# Reshaping a nanobody against a Bacillus protein

The starting design is a 123-residue nanobody that rests all three binding loops on its target, an Atg14 domain-containing protein from Bacillus. Every structure and binding outcome here is a computational prediction rather than a measurement.

Target sequence: MIDVHCDSCSNPFYIRLQEQSHVKGVIETFFVCPHCGKRTTAAVTNHEVRKKIDELKTLRLEIGRADSEKEIDILRLKVDKLKAEIDEKMTDLKQRYGKR

Starting nanobody: QVQLVESGGGLAQAGGSLRLSCAASGRTYEIDAMAWFRQPPGKEREFVAAGSLIGGNTYYADSVKGRFTISRDNAKNTVYLQMNSLKPEDTAVYYCAASTDPLGPFRGGFDYWGQGTQVTVSS

Folding the sequences together gives this model.
């Protein structure tokens, strides 16, 4: 666990991640400063993003089993594309649900 | 499986700037977060900045917020730390770290570490 100082009250604490469900299957991962109660959003996902994260894990396992460099190169490009899609969607979700 | 190499350290004057680079090689497709740490002389290693490479926040230690910026170039598998308005207390060995978990910075989990680059800021 990382030891951090609160952005609001400057007191040190250990981050403990929590989850909150929102509408339409959106899940926010956040932490709260135990000293002042400031809430900080770490990530926001929905069903689509979580499915893509699972697909990413599968692609990484496939790379580990690949027999040729050509196959590895193809799979690596798929990983890169999927990571970019996840990044774009999670950034948008965080702006919509995680702004405080 | 992943190697991290820091560069761009050196000597700077107070008020000056430096840009650190951390180049990743090997199984870089497994990395989902990267961070910078530093170890000042005679002190324990401390957190500086972190960012998720797939969705999530950039996060900064209070002592560097507003002065340092973490960024990345995915095509080069490289993360940067732009350090502006340098102070003598920024003098430290700076380490790059990487996690296979996009929330690794928040869980305190880093799987790979670089060997460090020295930054010295004179008054």
């Amino acid at each position: 666990m990382i030891d951090v100082h609160c952005d609001s009250c400057s007191n040190p604490f250990y981050i403990r991640l929590q989850e909150q469900s929102h509408v339409k299957g959106v899940i926010e991962t956040f932490f709260v400063c135990p000293h002042c109660g400031k809430r900080t959003t770490a990530a926001v996902t929905n069903h689509e993003v979580r499915k893509k994260i699972d697909e990413l894990k599968t692609l990484r396992l496939e790379i580990g089993r690949a027999d040729s460099e050509k196959e590895i190169d193809i799979l690596r490009l798929k990983v890169d594309k999927l990571k970019a899609e996840i990044d774009e969607k999670m950034t948008d979700l965080k702006q919509r649900y995680g702004k405080r | 499986q992943v190697q991290l190499v820091e560069s761009g350290g050196g000597l700077a004057q107070a008020g000056g700037s430096l840009r650190l680079s951390c180049a990743a090689s090997g199984r870089t497709y497994e990395i989902d977060a990267m961070a910078w740490f530093r170890q000042p002389p005679g002190k324990e290693r401390e957190f500086v900045a972190a960012g998720s490479l797939i969705g999530g926040n950039t996060y900064y230690a209070d002592s560097v917020k507003g002065r340092f910026t973490i960024s990345r170039d995915n095509a080069k598998n490289t993360v940067y730390l732009q350090m502006n308005s340098l102070k003598p207390e920024d003098t430290a060995v700076y380490y790059c770290a990487a996690s296979t978990d996009p929330l690794g910075p928040f869980r305190g989990g880093f799987d790979y570490w670089g060997q460090g680059t020295q930054v010295t800021v004179s008054s």

Numbering runs sequentially along each chain, without an antibody scheme. CDR1 and CDR2 face the target's helices, where binder D32 forms salt bridges with target R60 and K83. CDR3 covers a greasier patch, with binder L103 and F106 against target strand residues L17 and A42. In the framework, K65 and R72 pair with target D7 and D87, respectively.

Each round makes substitutions in the best design so far, called the reference.

## Round 1: Y29F, L53S, I54F, N57T

Binder Y29 contacts target R60, I63 and R76. L53 grazes target D87, I54 leans on target K83, and N57 hydrogen-bonds to target K94.

This variant is predicted to bind no differently from the reference, which stays. F54 reaches further, to target I86, D87 and M90, but binder R72 loses its salt bridge. Gains and losses may cancel.

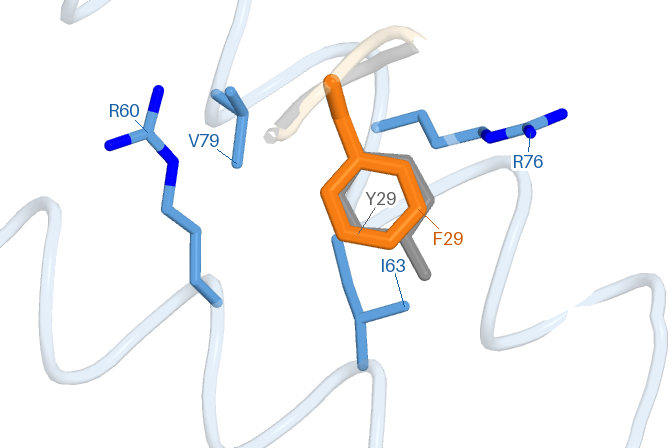
Y29F, with the old side chain gray, the new one orange, and target R60, I63, R76 and V79 blue. Only one of the repeated predictions is pictured each time, with dashes for its possible hydrogen bonds; the description keeps to bonds found in a majority of the models.

## Round 2: N57F

Binder N57 lies against target K94 and hydrogen-bonds to it.

Versus the reference, the N57F variant is predicted to be the stronger binder, and it is carried forward. The ring gives up the hydrogen bond and only brushes target A42 and K94, so the contacts do not explain the gain.

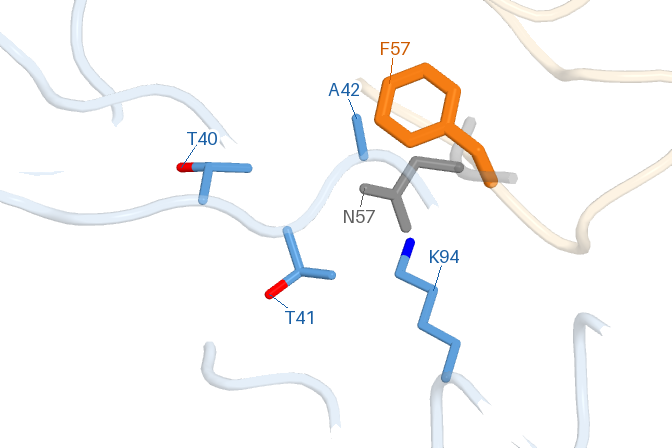
N57F beside target T40, T41, A42 and K94.

## Round 3: Y29F, G55K, L103Y, F106Y

Binder Y29 rests on target I63, R76 and V79, and G55's backbone hydrogen-bonds to target D87. L103 and F106 share the patch around target L17.

This binder is expected to bind far less avidly than the reference. It has no reliable modelled position on the target, so there are no new contacts to read, and no single substitution can be blamed.

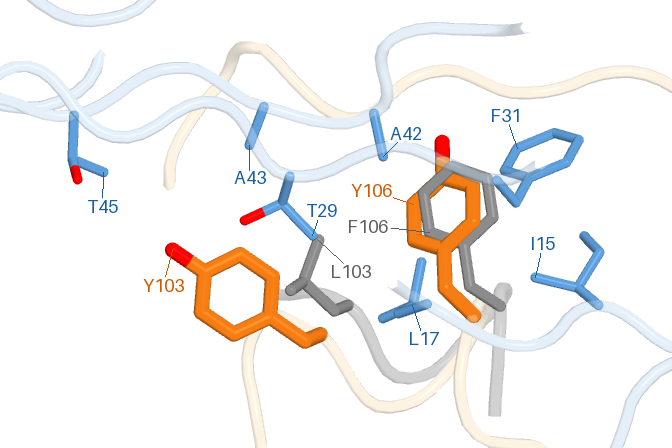
F106Y and L103Y near target I15, L17, F31 and A42.

## Round 4: G55R

Binder G55, with its backbone bond to target D87, now changes alone.

The sequence containing G55R is predicted to bind far more loosely, and its placement is again uncertain. Arginine might seem a natural partner for aspartate, but this loop probably depends on glycine's small size or backbone freedom.

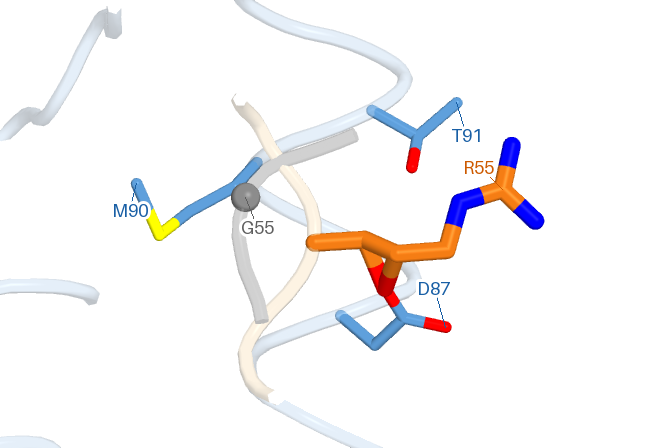
G55R beside target D87, M90 and T91.

## Round 5: L53S

Binder L53 makes only glancing contact with target K83 and D87.

The L53S variant is no different from the reference in predicted binding and is not kept. Serine adds a hydrogen bond to target K83, perhaps worth little because water can satisfy the same groups.

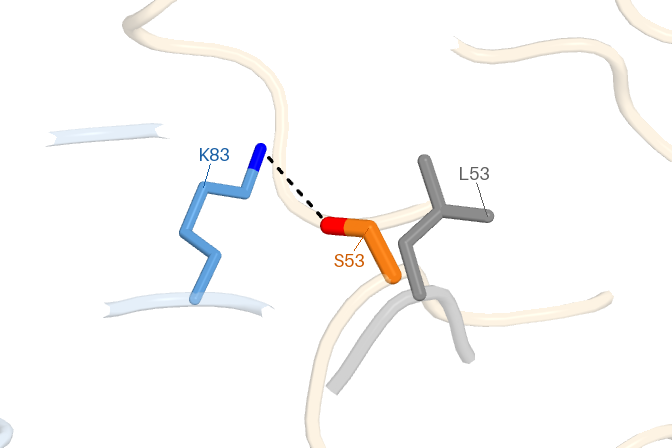
L53S beside target K83.

## Round 6: L53W, F57T, P102I, F110Y

Binder L53 skims target K83 and D87, and F57 skims target A42 and K94. P102 and F110 have no lasting contacts.

Versus the reference, this variant is computed to be the weaker binder. I102 now meets target I53, while the other new side chains touch only lightly. Losing the helpful F57 is a plausible cause, though it is not isolated here.

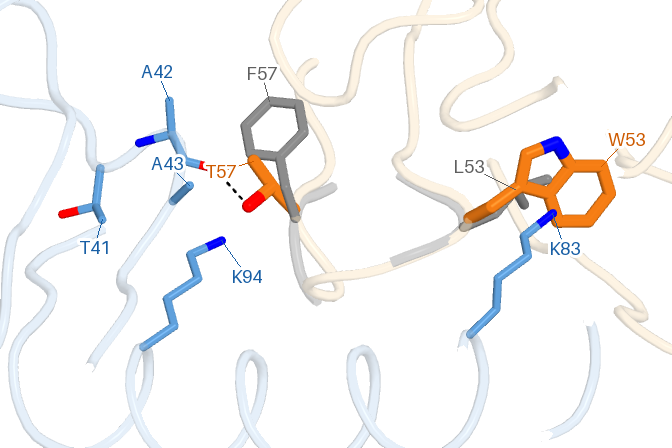
F57T and L53W near target T41, A42, K83 and K94.

## Round 7: Y29D

Binder Y29 lays its ring across target I63, R76 and V79, while its backbone hydrogen-bonds to target R60.

The binder with Y29D is expected to bind more avidly and becomes the reference. D29 keeps the target R60 and I63 contacts and adds a backbone bond to target K83. Binder R27 also engages target R60 and I63. A small acid probably suits this positively charged neighborhood, even without a salt bridge.

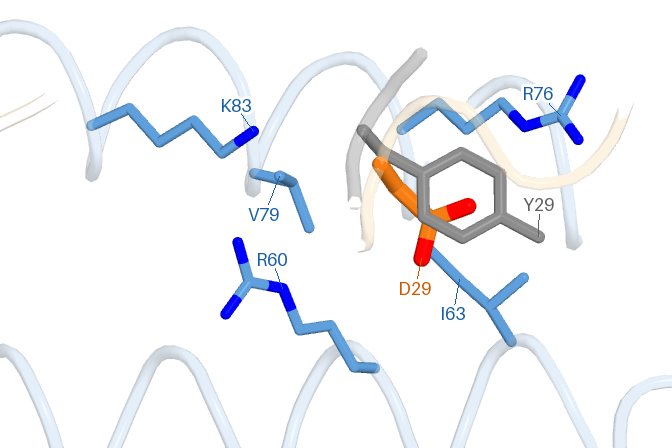
Y29D among target R60, I63, R76, V79 and K83.

## Round 8: E30I, L53W, I54F, F110L

Binder E30 grazes target R60, and L53 grazes target K83 and D87. I54 sits against target K83 and I86, while F110 makes no steady contact.

The sequence containing these substitutions is predicted to bind more tightly, and all four are kept. I30 presses on target R60, W53 on target K83, and F54 spans target K83, I86, D87 and M90. Binder F57 settles onto target T40, T41 and A42, although a few contacts elsewhere disappear.

Broader nonpolar packing is the likely benefit, since even arginine and lysine offer hydrocarbon stems. The credit belongs to the set.

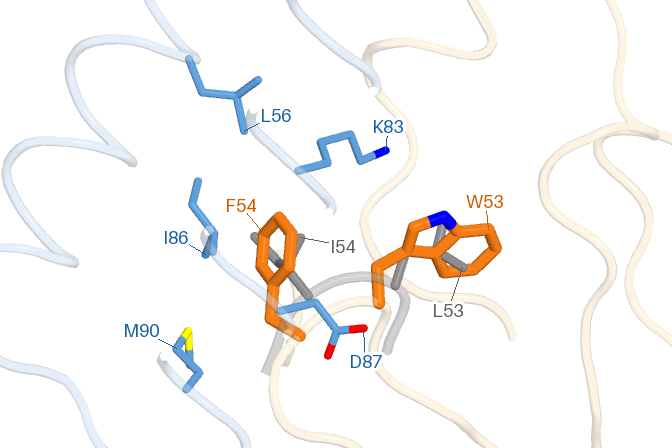
I54F and L53W near target K83, I86, D87 and M90.

## Round 9: R27Y, D29E, G56M, F57L

Binder R27 and D29 both contact target R60 and I63. G56 brushes target D87 and T91, and F57 covers target F31, T40, T41 and A42.

This variant is predicted to be a far weaker binder than the reference. E29 gains a salt bridge to target R76, and M56 reaches target A43 and M90. However, binder G26 loses its backbone bond to target R76, and E29 leaves target I63. The added contacts may come at the expense of loop fit.

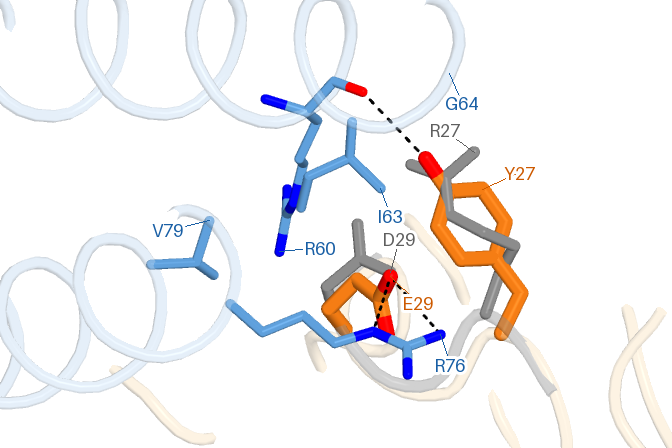
D29E and R27Y near target R60, I63, R76 and V79.

## Round 10: R27K, F57Y, Y59F, F106I

Binder R27 hydrogen-bonds to the backbone of target R60, and F57 covers the strand around target T41. Y59 touches target V4 and F31, while F106 touches target I2, I15 and L17.

Versus the reference, this variant is modelled as much the weaker binder. K27 and Y57 retain only faint contacts, I106 misses target I2, and binder D32 loses its salt bridge to target K83. The damage seems spread over all three loops.

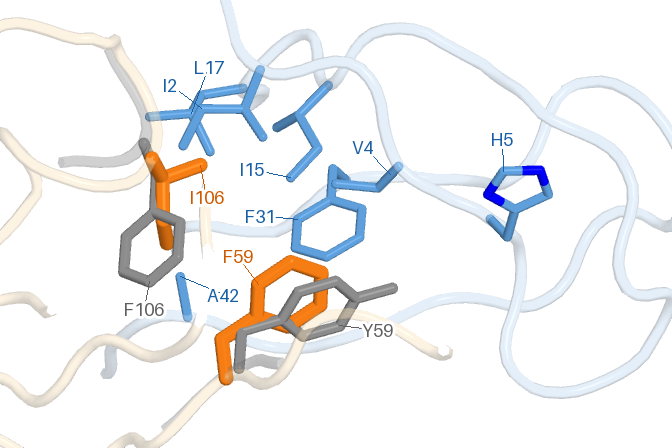
Y59F and F106I near target I2, V4, I15, L17 and F31.

## Round 11: Y59W

Binder Y59 rests against target V4 and F31.

The binder with Y59W is expected to bind about as avidly as the reference, so tyrosine stays. Tryptophan also reaches target D7, and binder G55 gains a backbone bond to target K94, but F57 slips off target T40 and T41. It looks like an even trade.

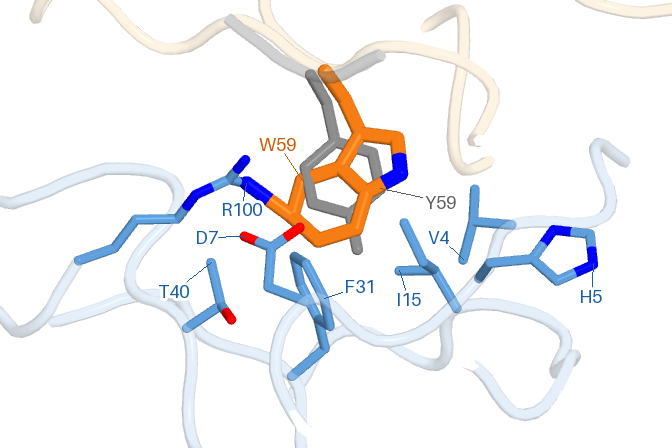
Y59W near target V4, D7, F31 and T40.

## Round 12: D29E, I30F, G55K, R107S

Binder D29 and I30 contact target R60, G55 bonds to target D87, and R107 leans on target L17.

The sequence containing these substitutions is computed to bind far more loosely. E29 again pairs with target R76, and K55 keeps the backbone bond. But S107 loses steady contact, binder R27 loses its hydrogen bond, and F57 covers less of the strand. Given round 4, replacing G55 is one suspect.

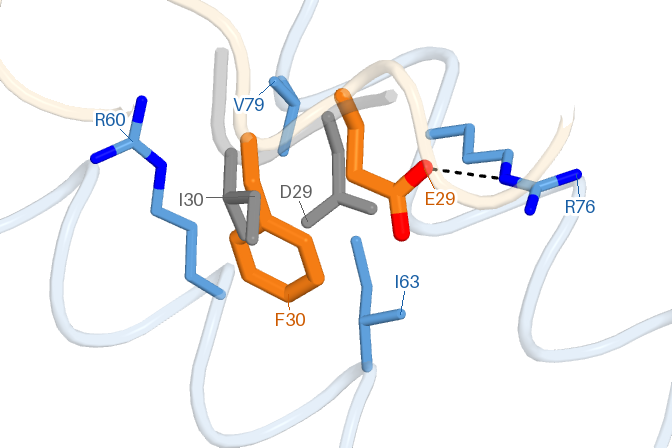
D29E and I30F near target R60, I63, R76 and V79.

## Round 13: F57M

Binder F57 spreads across target F31, T40, T41 and A42.

The F57M variant is predicted to be a weaker binder than the reference. Methionine holds only target A42, suggesting that a flexible chain covers this surface less well than a flat ring.

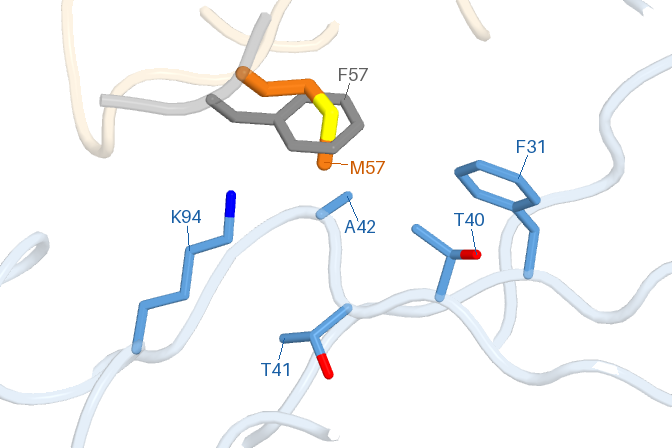
F57M beside target F31, T40, T41, A42 and K94.

## Round 14: T100S

Binder T100, in CDR3, has no persistent contact with the target.

Versus the reference, the T100S variant is predicted to be an equally good binder, and it is not adopted. Serine makes no steady contact either, so the missing methyl group probably matters little.

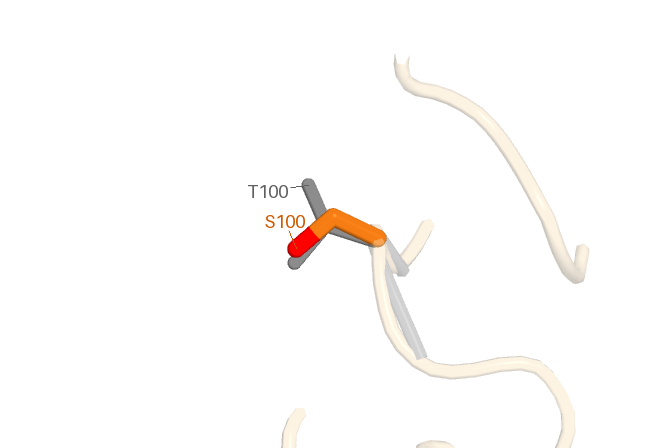
T100S, with no target residue close enough to draw.

## Round 15: D29N

Binder D29 touches target I63 and bonds through its backbone to target R60.

The binder with D29N is expected to bind far less avidly than the reference. N29 keeps that bond but leaves target I63, and binder G26 and R27 lose their hydrogen bonds to the target. Asparagine is nearly the same size as aspartate, so the negative charge probably helps seat this stretch of CDR1.

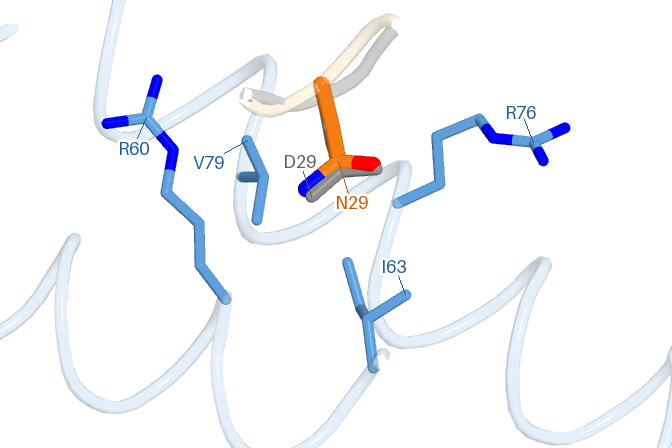
D29N among target R60, I63, R76 and V79.

## Round 16: D29Q, D32N, F54Y, G55S

Binder D29 contacts target R60 and I63, and D32 pairs with target R60 and K83. F54 covers the helix around target I86, and G55 bonds to target D87.

The sequence containing these substitutions is predicted to bind much more loosely, and no trustworthy arrangement of the complex emerges. Removing two acids facing a basic surface is a likely contributor, though the CDR2 changes may matter too.

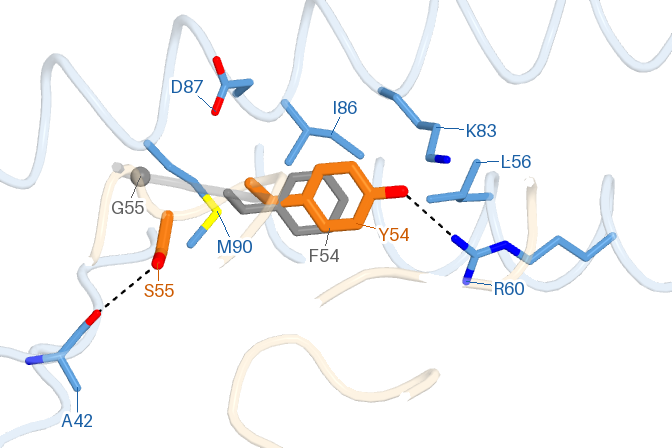
F54Y and G55S near target K83, I86, D87 and M90.

## Round 17: F57L

Binder F57 lies over target F31, T40, T41 and A42.

The F57L variant is modelled as a weaker binder than the reference. Like methionine, leucine keeps only target A42, so hydrophobicity alone appears insufficient here.

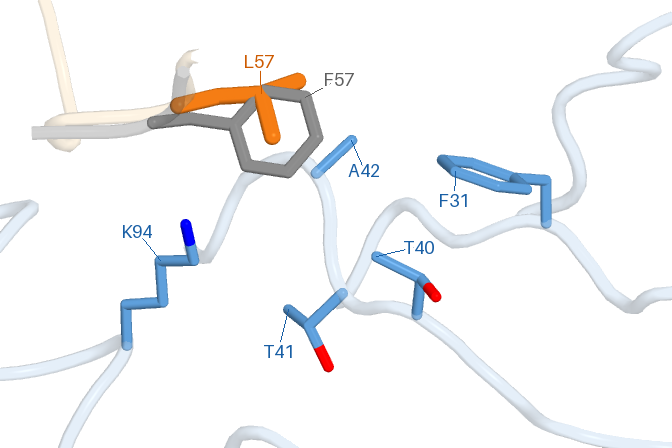
F57L beside target F31, T40, T41, A42 and K94.

## The final design: Y29D, E30I, L53W, I54F, N57F, F110L

The best design is the round 8 reference. It is predicted to bind far better than the start, with a confidently modelled interface.

Final sequence: QVQLVESGGGLAQAGGSLRLSCAASGRTDIIDAMAWFRQPPGKEREFVAAGSWFGGFTYYADSVKGRFTISRDNAKNTVYLQMNSLKPEDTAVYYCAASTDPLGPFRGGLDYWGQGTQVTVSS

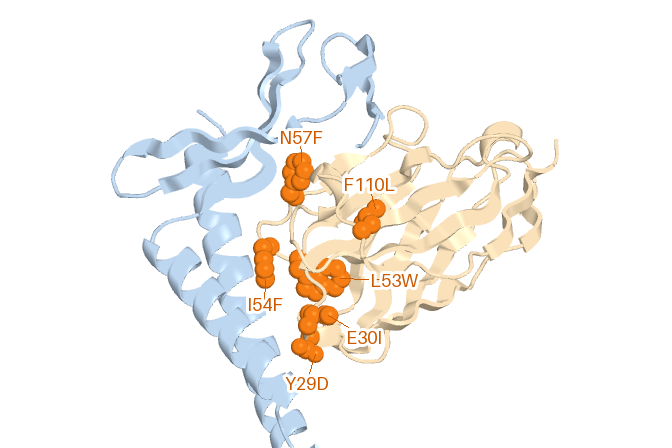
The final complex, with the target pale blue, the binder pale orange, and side chains that differ from the start as orange spheres.

## What this target wants

Facing target R60, R76 and K83, the predictions favor acidic side chains in CDR1. Binder D29 has the clearest support, beating both tyrosine and asparagine, while D32 supplies the salt bridges. Glutamate at binder position 29 appears only in combinations that fare poorly.

Elsewhere they favor broad nonpolar side chains. Binder F57 suits the target's strands better than methionine or leucine. I30, W53 and F54 cover the helices, though their benefit is shown only as a group with F110L. Binder Y59, or equally tryptophan, sits on target V4 and F31, while binder L103 and F106, never changed alone, hold the patch around target L17.

The predictions argue against neutralizing binder D29, removing the ring of F57, or giving G55 a large side chain. They also give little reason to chase a lone hydrogen bond or salt bridge, especially when neighboring contacts are lost in exchange.